# Designing a minibinder against holo-[acyl-carrier-protein] synthase

The most distinctive residue of this site is an arginine on a target helix, with another arginine one turn to either side and phenylalanines between them. A binder here has to answer positive charge and cover greasy aromatic surface at once. The target is holo-[acyl-carrier-protein] synthase from Gammaproteobacteria, which attaches the phosphopantetheine arm to acyl carrier protein. Structures and outcomes alike come from computation here; nothing has been measured.

Target sequence: MISGIGTDLIYIERIDATWQRFGERFLKRLLSENEYRQFESRGRDVRYLAKRFAAKEAAAKALGVGIGARARLCEIEVLNNPLGKPELSFYGAAADTIREQGIVGSHIALTDESDLAQAFVVFER

Starting design, a 65-residue minibinder: MILAIKYRGAIALLGVQLEILIDDLKNIGHVSEKDLEFKKSEIKEVGEMYVEVVKEEKKEEKENQ

Backbone model:
Amino acid sequence: MISGIGTDLIYIERIDATWQRFGERFLKRLLSENEYRQFESRGRDVRYLAKRFAAKEAAAKALGVGIGARARLCEIEVLNNPLGKPELSFYGAAADTIREQGIVGSHIALTDESDLAQAFVVFER
Amino acid sequence: MILAIKYRGAIALLGVQLEILIDDLKNIGHVSEKDLEFKKSEIKEVGEMYVEVVKEEKKEEKENQ
């Protein structure tokens, strides 16, 4: 049963401007450790950051909470399976929120076009 | 450059910026009074943008109803 749906659309330049101003402090608040390593291996591409931000916002909307104490950005992880398909993982308070809501499945799609990044998240329970 | 326009609809992103700036202030050690005043002005700037974005989102919600 679908328990939540969320979408987000973000201008890549907003992410770029934040990264230019705050540097590593922004990256560490945005990315999990595993995502940081993937970001590095992909050449530190700002489009990677924008897609992760959109994905984490979409996930928080699908949970019905905002980014905050119940779901931090770095606690919502998006990596890829061996076929390249994006997959969500949750840690810390975000993992607790997932468990409390009885969520047993998640689905995510990511894209970027021109100056925008977009994500779409569906949760099942 | 008008920073507030860049963050329309992205309150979480401004929230992250405020957290960084507040952590800077919490960890401020032996710094000049000038450096402290500059940091306080940065927090004020981002905080004002946050308030403006919240106001604009509430205004847009009313207009779309």

The central arginine is the target's Arg25, flanked by Arg21 and Arg29, with Phe22 and Phe26 alongside. Nearby lie Arg14, Ile15 and Thr18, and a strand running through Leu9, Ile10 and Tyr11. The binder's first helix covers most of this. Its Leu13, Val16 and Ile20 meet the apolar surface, while Asp23 and Asp24 form salt bridges with Arg29 and Arg25. From the second helix, Glu42 and Glu45 reach Arg21. Each design below is compared with the running best at that point.

## A10Q

The mutation is predicted to be tolerated, with no real change in rank, and the running best stays as it is. Ala10, on the first helix, makes only slight contact with the target's Ile10 and Arg14. Gln10 hydrogen-bonds to Arg14 and lies against it. Meanwhile the binder's Arg8 comes near the target's Lys61, and that like-charge proximity may offset the gain.

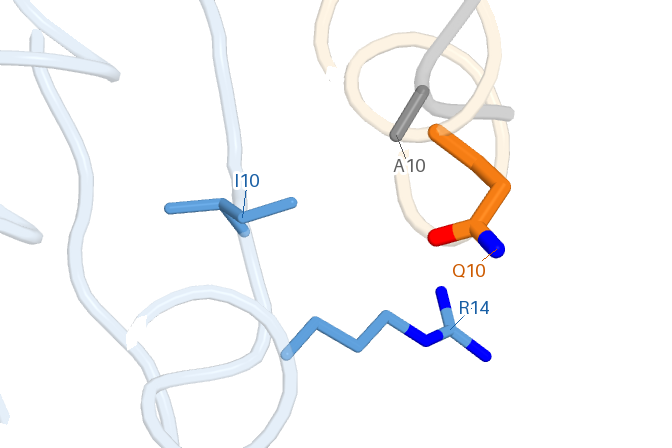
Close-up of A10Q near the target's Ile10 and Arg14, with the old side chain in gray, the new one in orange and the target's residues in blue. Each close-up shows one of several predicted models, with close polar atoms joined by dashes; the text goes by what most predictions agree on, which may be fewer bonds.

## I20W

This design is predicted to bind much worse and is dropped. Ile20 sits on the first helix amid the target's Phe22, Arg25, Phe26 and Arg29, touching all four. With Trp20 the model finds no placement it trusts. Tryptophan is far bulkier than isoleucine, so crowding is a plausible reason.

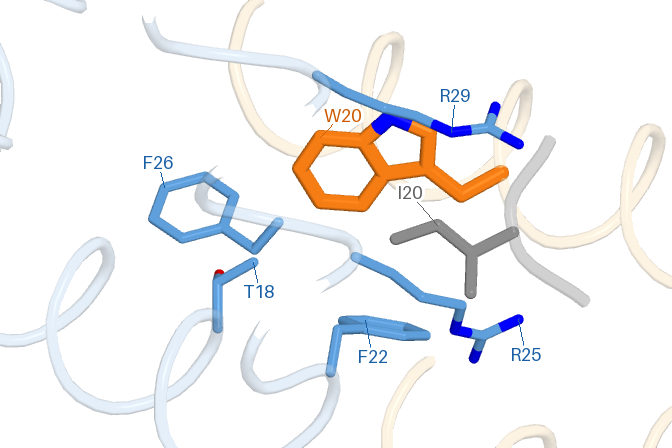
Close-up of I20W beside the target's Phe22, Arg25, Phe26 and Arg29.

## D24Y

Predicted binding is far weaker, and the mutation is not kept. Asp24, near the end of the first helix, forms a salt bridge with the target's Arg25. Tyrosine is neutral at ordinary pH and cannot replace that charge pairing, which probably contributes to the loss of a reliable pose.

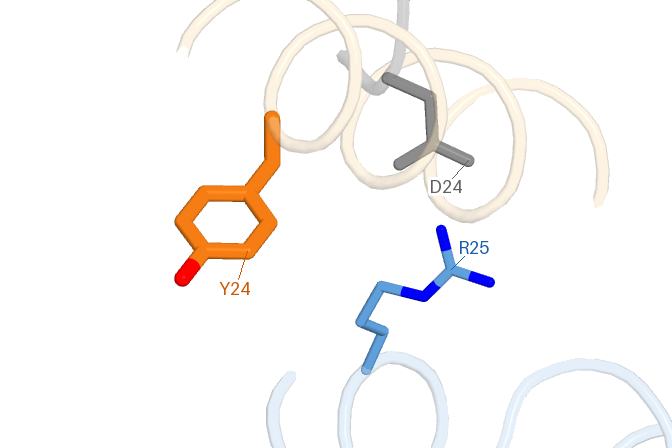
Close-up of D24Y at the target's Arg25, with the variant laid onto the earlier design's pose.

## K6L

The design ranks higher and becomes the running best. Lys6, early in the first helix, offers the target only a backbone hydrogen bond to Arg14. Leu6 instead covers the target's Leu9, Ile10 and Tyr11, an apolar side chain meeting a largely apolar strand, which likely helps.

Its neighbors shift too. Ile5 now touches the target's Asp8, Ala10 touches Arg14 and Ala12 touches Glu57, while Ala12 leaves Ile67 and Val16 leaves Arg29.

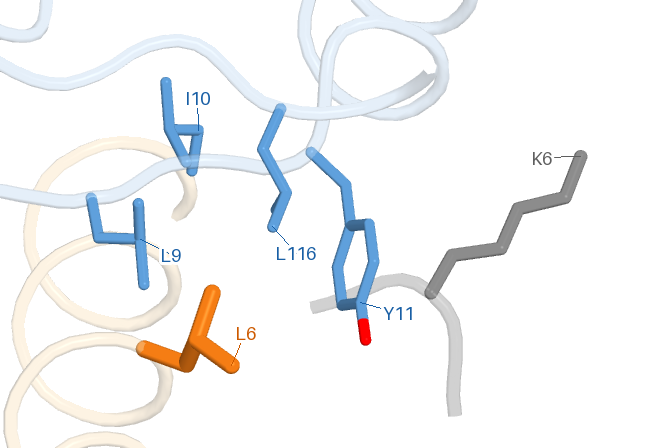
Close-up of K6L against the target's Leu9, Ile10 and Tyr11, with the old binder laid onto the new pose.

## G9S + Q17P

Together these mutations are predicted to be severely damaging, and neither is carried forward. Gly9 grazes the target's strand at Asp8, Leu9 and Ile10, along with Phe53. Gln17 hydrogen-bonds to the target's Thr18 and rests against Thr18 and Phe22. The model cannot settle the double mutant on the site. Proline commonly disrupts helices, so Q17P is a natural suspect, but this design does not separate the two.

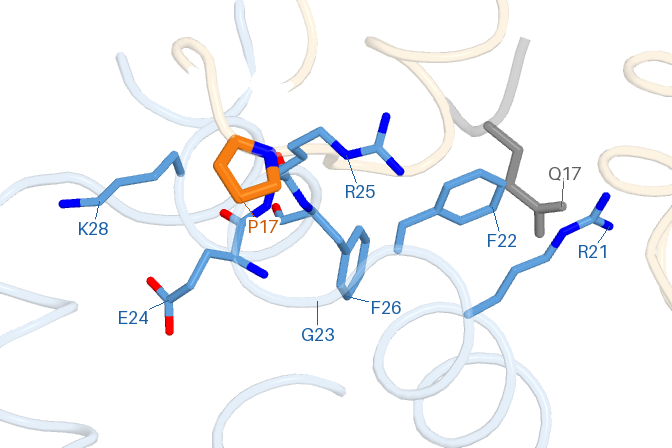
Close-up of Q17P near the target's Phe22 and Arg25, with the variant laid onto the earlier design's pose.

## L6M + E42A

The pair is predicted to bind much worse, so Leu6 and Glu42 stay. Leu6 covers the target's Leu9, Ile10 and Tyr11, and Glu42 on the second helix forms a salt bridge with Arg21. Methionine is still apolar, whereas alanine gives up the charge. That makes the missing charge a reasonable concern, though the two effects remain entangled.

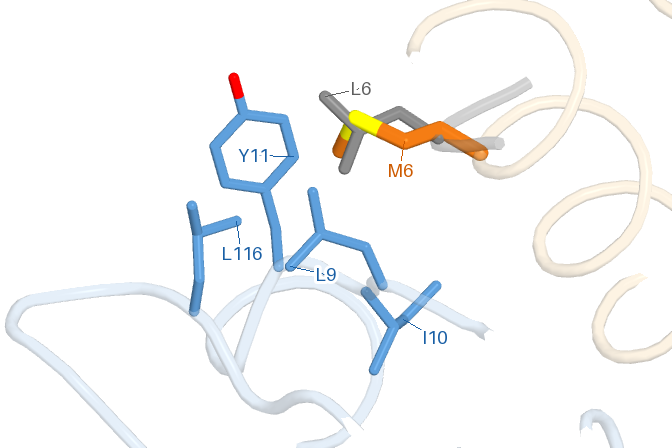
Close-up of L6M beside the target's Leu9, Ile10 and Tyr11.

## E42L

This single mutation is expected to hurt badly, and the running best is unchanged. Glu42 pairs with the target's Arg21. Leucine is apolar and leaves that arginine without its partner, which may be why the predicted complex loses its definition.

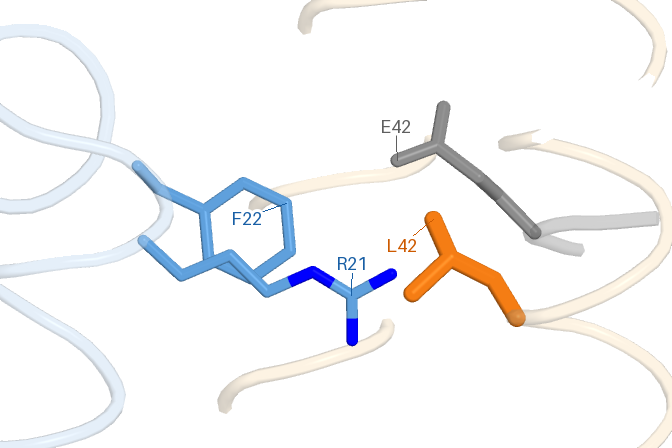
Close-up of E42L near the target's Arg21 and Phe22, with the variant laid onto the earlier design's pose.

## I20T + L21I

The design ranks far lower and is set aside. Ile20 touches the target's Phe22, Arg25, Phe26 and Arg29; its neighbor Leu21 also meets Phe22. Threonine is smaller and more polar than isoleucine, so it probably covers the phenylalanines less well. The contribution of L21I cannot be told from this pair.

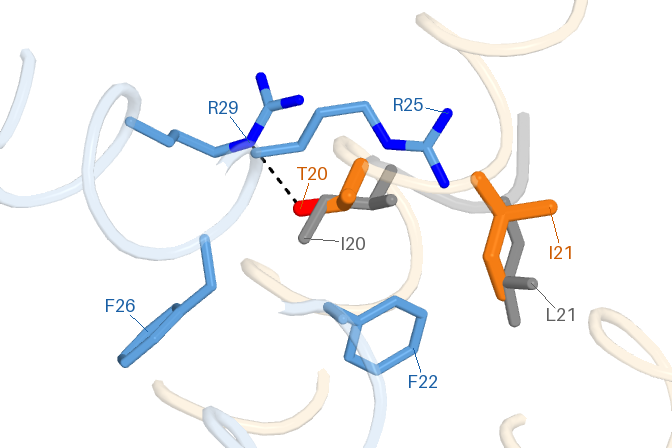
Close-up of I20T and L21I around the target's Phe22, Arg25, Phe26 and Arg29.

## E19T + D23N

Predicted binding is much weaker, and both acids are retained. On the first helix, Glu19 bridges the target's Arg29 and Arg72, and Asp23 also pairs with Arg29. Both replacements are neutral, so Arg29 loses two negative partners at once. That may explain the uncertain pose, without showing which loss matters more.

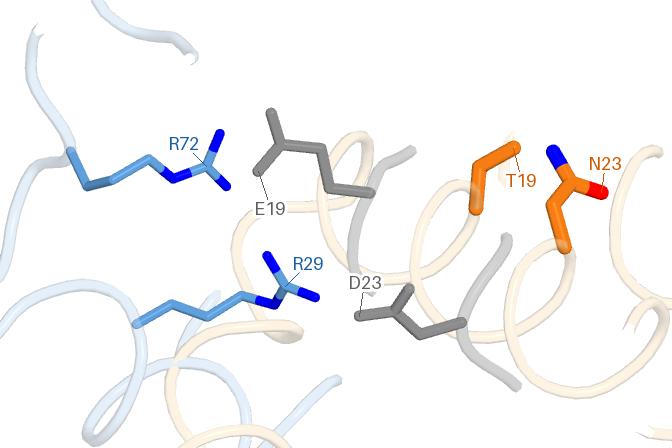
Close-up of E19T and D23N at the target's Arg29 and Arg72, with the variant laid onto the earlier design's pose.

## G9S

Alone, this mutation is predicted to be neutral, and the running best still has Gly9. Ser9 hydrogen-bonds to the target's Asp8 and sits against Ile10, where glycine had only light contact. The small polar side chain evidently fits, but the added contacts bring no predicted gain. The result also points to Q17P as the likelier problem in the earlier pair.

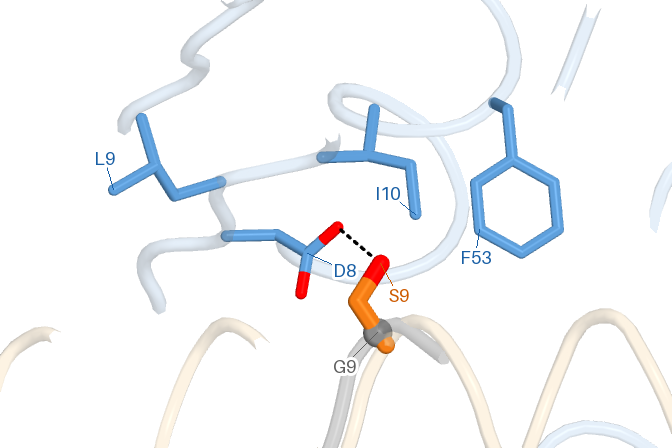
Close-up of G9S beside the target's Asp8, Leu9 and Ile10.

## G9S + E19G

This pair is predicted to bind better and becomes the running best. Ser9 again hydrogen-bonds to the target's Asp8, and its side chain also reaches the backbone of Leu9. Glu19 gives up its salt bridges with Arg29 and Arg72; Gly19 makes a backbone hydrogen bond to Arg29 instead.

Since G9S alone is neutral, E19G seems to matter, at least in this company. The contacts do not clearly explain why losing two salt bridges should help.

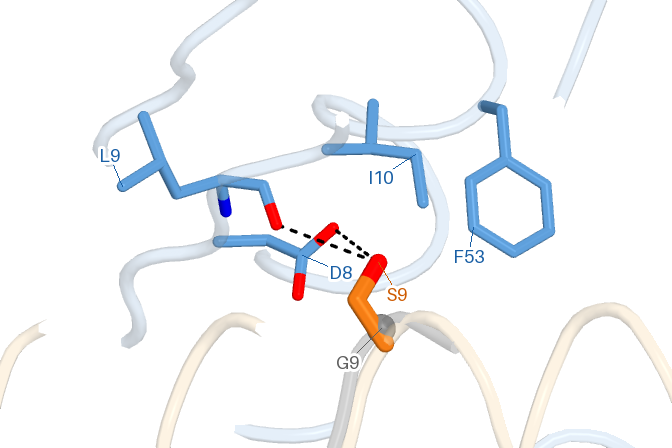
Close-up of G9S in the G9S + E19G design, with the target's Asp8, Leu9 and Ile10.

## I2Y + L13H

These mutations are predicted to be highly damaging, and neither is kept. Ile2 only brushes the target's Leu9. Leu13 is far more engaged, touching Arg14, Ile15, Thr18, Phe26 and Phe53. Histidine is more polar than leucine and probably suits this mostly apolar pocket poorly. I2Y could still contribute to the failed placement.

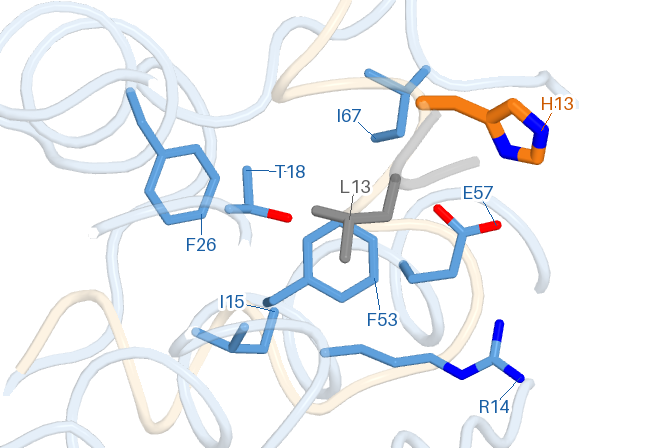
Close-up of L13H among the target's Arg14, Ile15, Thr18, Phe26 and Phe53, with the variant laid onto the earlier design's pose.

## E42L, on the Ser9 and Gly19 background

The mutation is again expected to hurt severely, and Glu42 remains. Its salt bridge with the target's Arg21 is still present in this newer background. Leucine cannot supply the negative charge, and the model again fails to give a dependable pose.

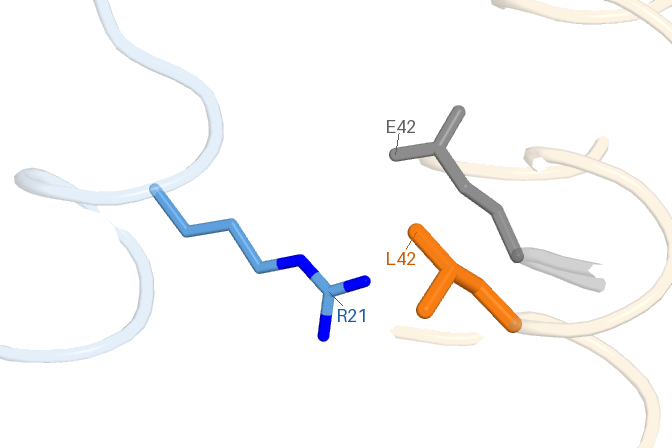
Close-up of E42L at the target's Arg21, with the variant laid onto the earlier design's pose.

## L21I

On its own this design ranks lower, though without the collapse seen for I20T + L21I, and it is not adopted. Ile21 still meets the target's Phe22, as Leu21 does. What disappears is the salt bridge between the binder's Glu42 and the target's Arg21, a loss of charge pairing that may account for the drop.

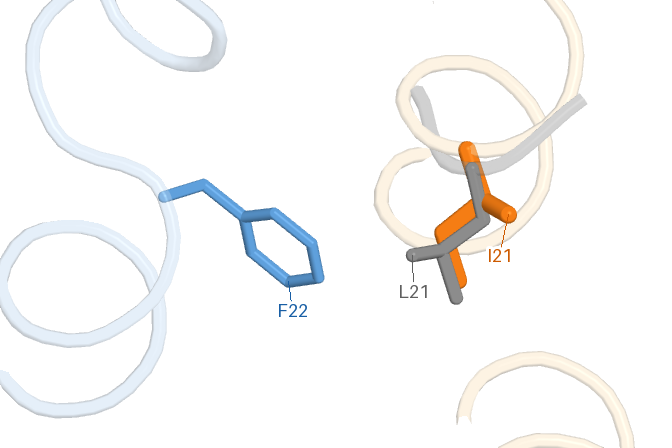
Close-up of L21I beside the target's Phe22.

## I5K + Y50F

Predicted binding is far weaker, and the running best holds. Ile5 rests against the target's Asp8 and Leu9, while Tyr50 on the second helix has no steady target contact. Lysine's charge is a poor match for Leu9, so I5K is the more obvious concern, but the pair leaves the cause open.

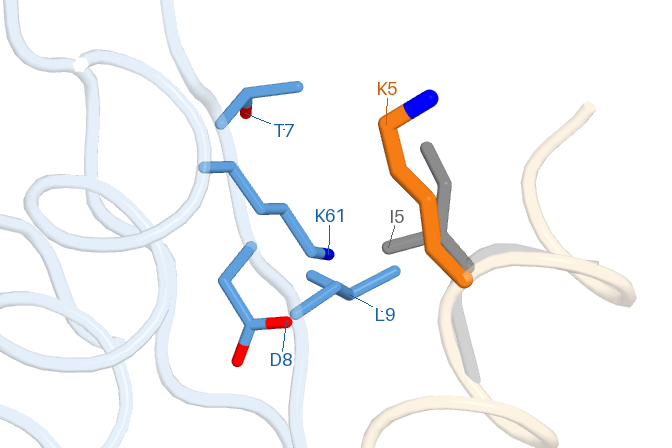
Close-up of I5K near the target's Asp8, Leu9 and Lys61.

## A10E + I20L

The pair is predicted to bind worse, and neither mutation is carried forward. Glu10 keeps Ala10's contact with the target's Arg14 and adds a salt bridge. Leu20 retains Ile20's contacts with Phe22, Arg25, Phe26 and Arg29 and gains a backbone hydrogen bond to Arg25. On contacts alone this should look favorable, so they do not explain the result.

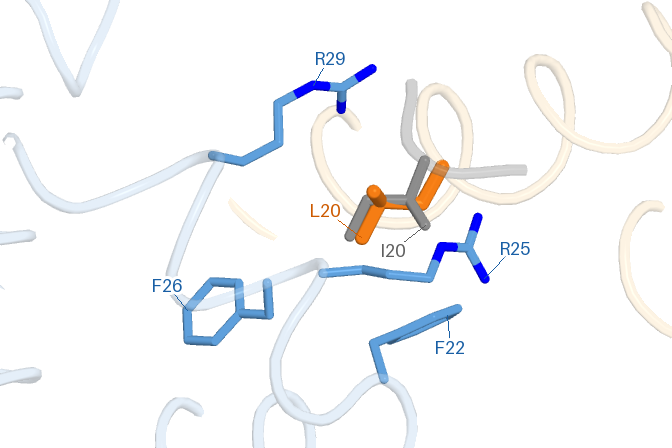
Close-up of I20L among the target's Phe22, Arg25, Phe26 and Arg29.

## L3K + K39F

The design is predicted to bind much better and becomes the running best. Neither Leu3 nor Lys3 has a steady target contact, and Phe39 has none either. Lys39, however, sits near the target's Arg25, so removing that like charge may help.

The second helix also changes its contacts. Asp35 now forms salt bridges with the target's Arg21 and Arg25 and touches Phe22, while Glu42 and Glu45 let go of Arg21. The two mutations arrive together, so neither can claim the gain.

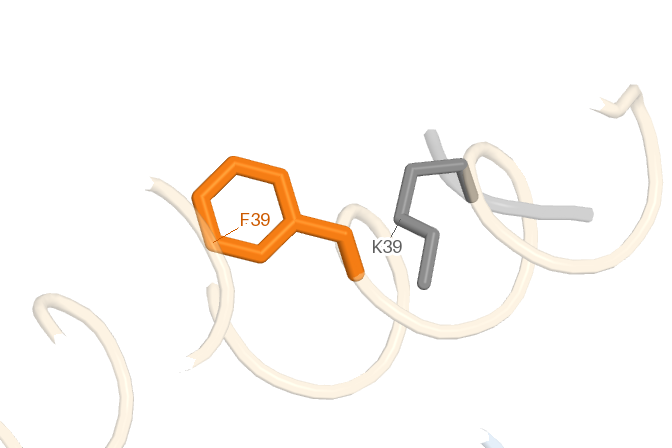
Close-up of K39F, with the old binder laid onto the new pose and no target residue close enough to be drawn.

## The best design overall

The last running best is the best overall, and it is predicted to bind much better than the starting design. It carries K6L, G9S, E19G, L3K and K39F.

Final sequence: MIKAILYRSAIALLGVQLGILIDDLKNIGHVSEKDLEFFKSEIKEVGEMYVEVVKEEKKEEKENQ

The model places this complex with confidence. Glu42 and Glu45 now pair with the target's Arg14, while Asp35 serves Arg21 and Arg25. Phe38 covers Ala17, Thr18, Arg21 and Phe22.

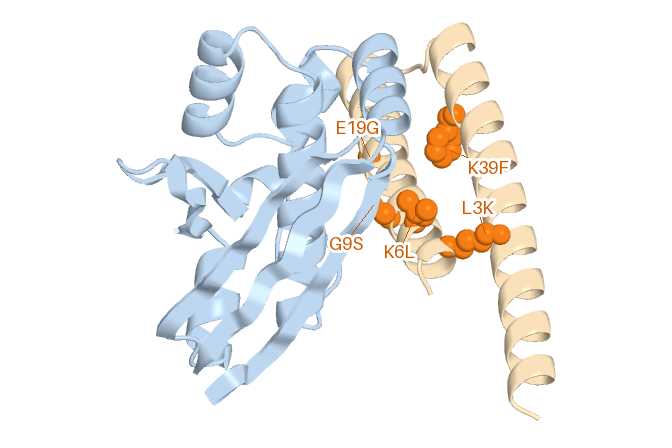
The whole final complex, with the target in pale blue, the binder in pale orange and the side chains changed from the start as orange spheres.

## What this target wants from a binder

The predictions favor an apolar face on the first helix. Leucine at position 6 suits the target's Leu9, Ile10 and Tyr11, and Ile5, Leu13 and Ile20 are best left alone. At position 20, tryptophan is predicted to be damaging by itself; threonine and leucine also fare worse, though only in pairs. Leu21 is preferred over isoleucine, even though both reach Phe22.

They also favor well-placed acids facing the arginines. Asp24 should not become tyrosine, nor Glu42 leucine. Keeping Asp23 is prudent, though its replacement was tested only alongside E19T. More acid is not automatically better: glycine at 19 belongs to an improved pair, and glutamate at 10 to a weaker one.

Small residues suit positions 9 and 10, where serine and glutamine respectively are tolerated. Gln17 is worth keeping, and proline there is best avoided. On the second helix, Asp35 and Phe38 deserve protection as part of the final interface, and a lysine at 39 is best avoided near Arg25, with the caution that K39F was never separated from L3K.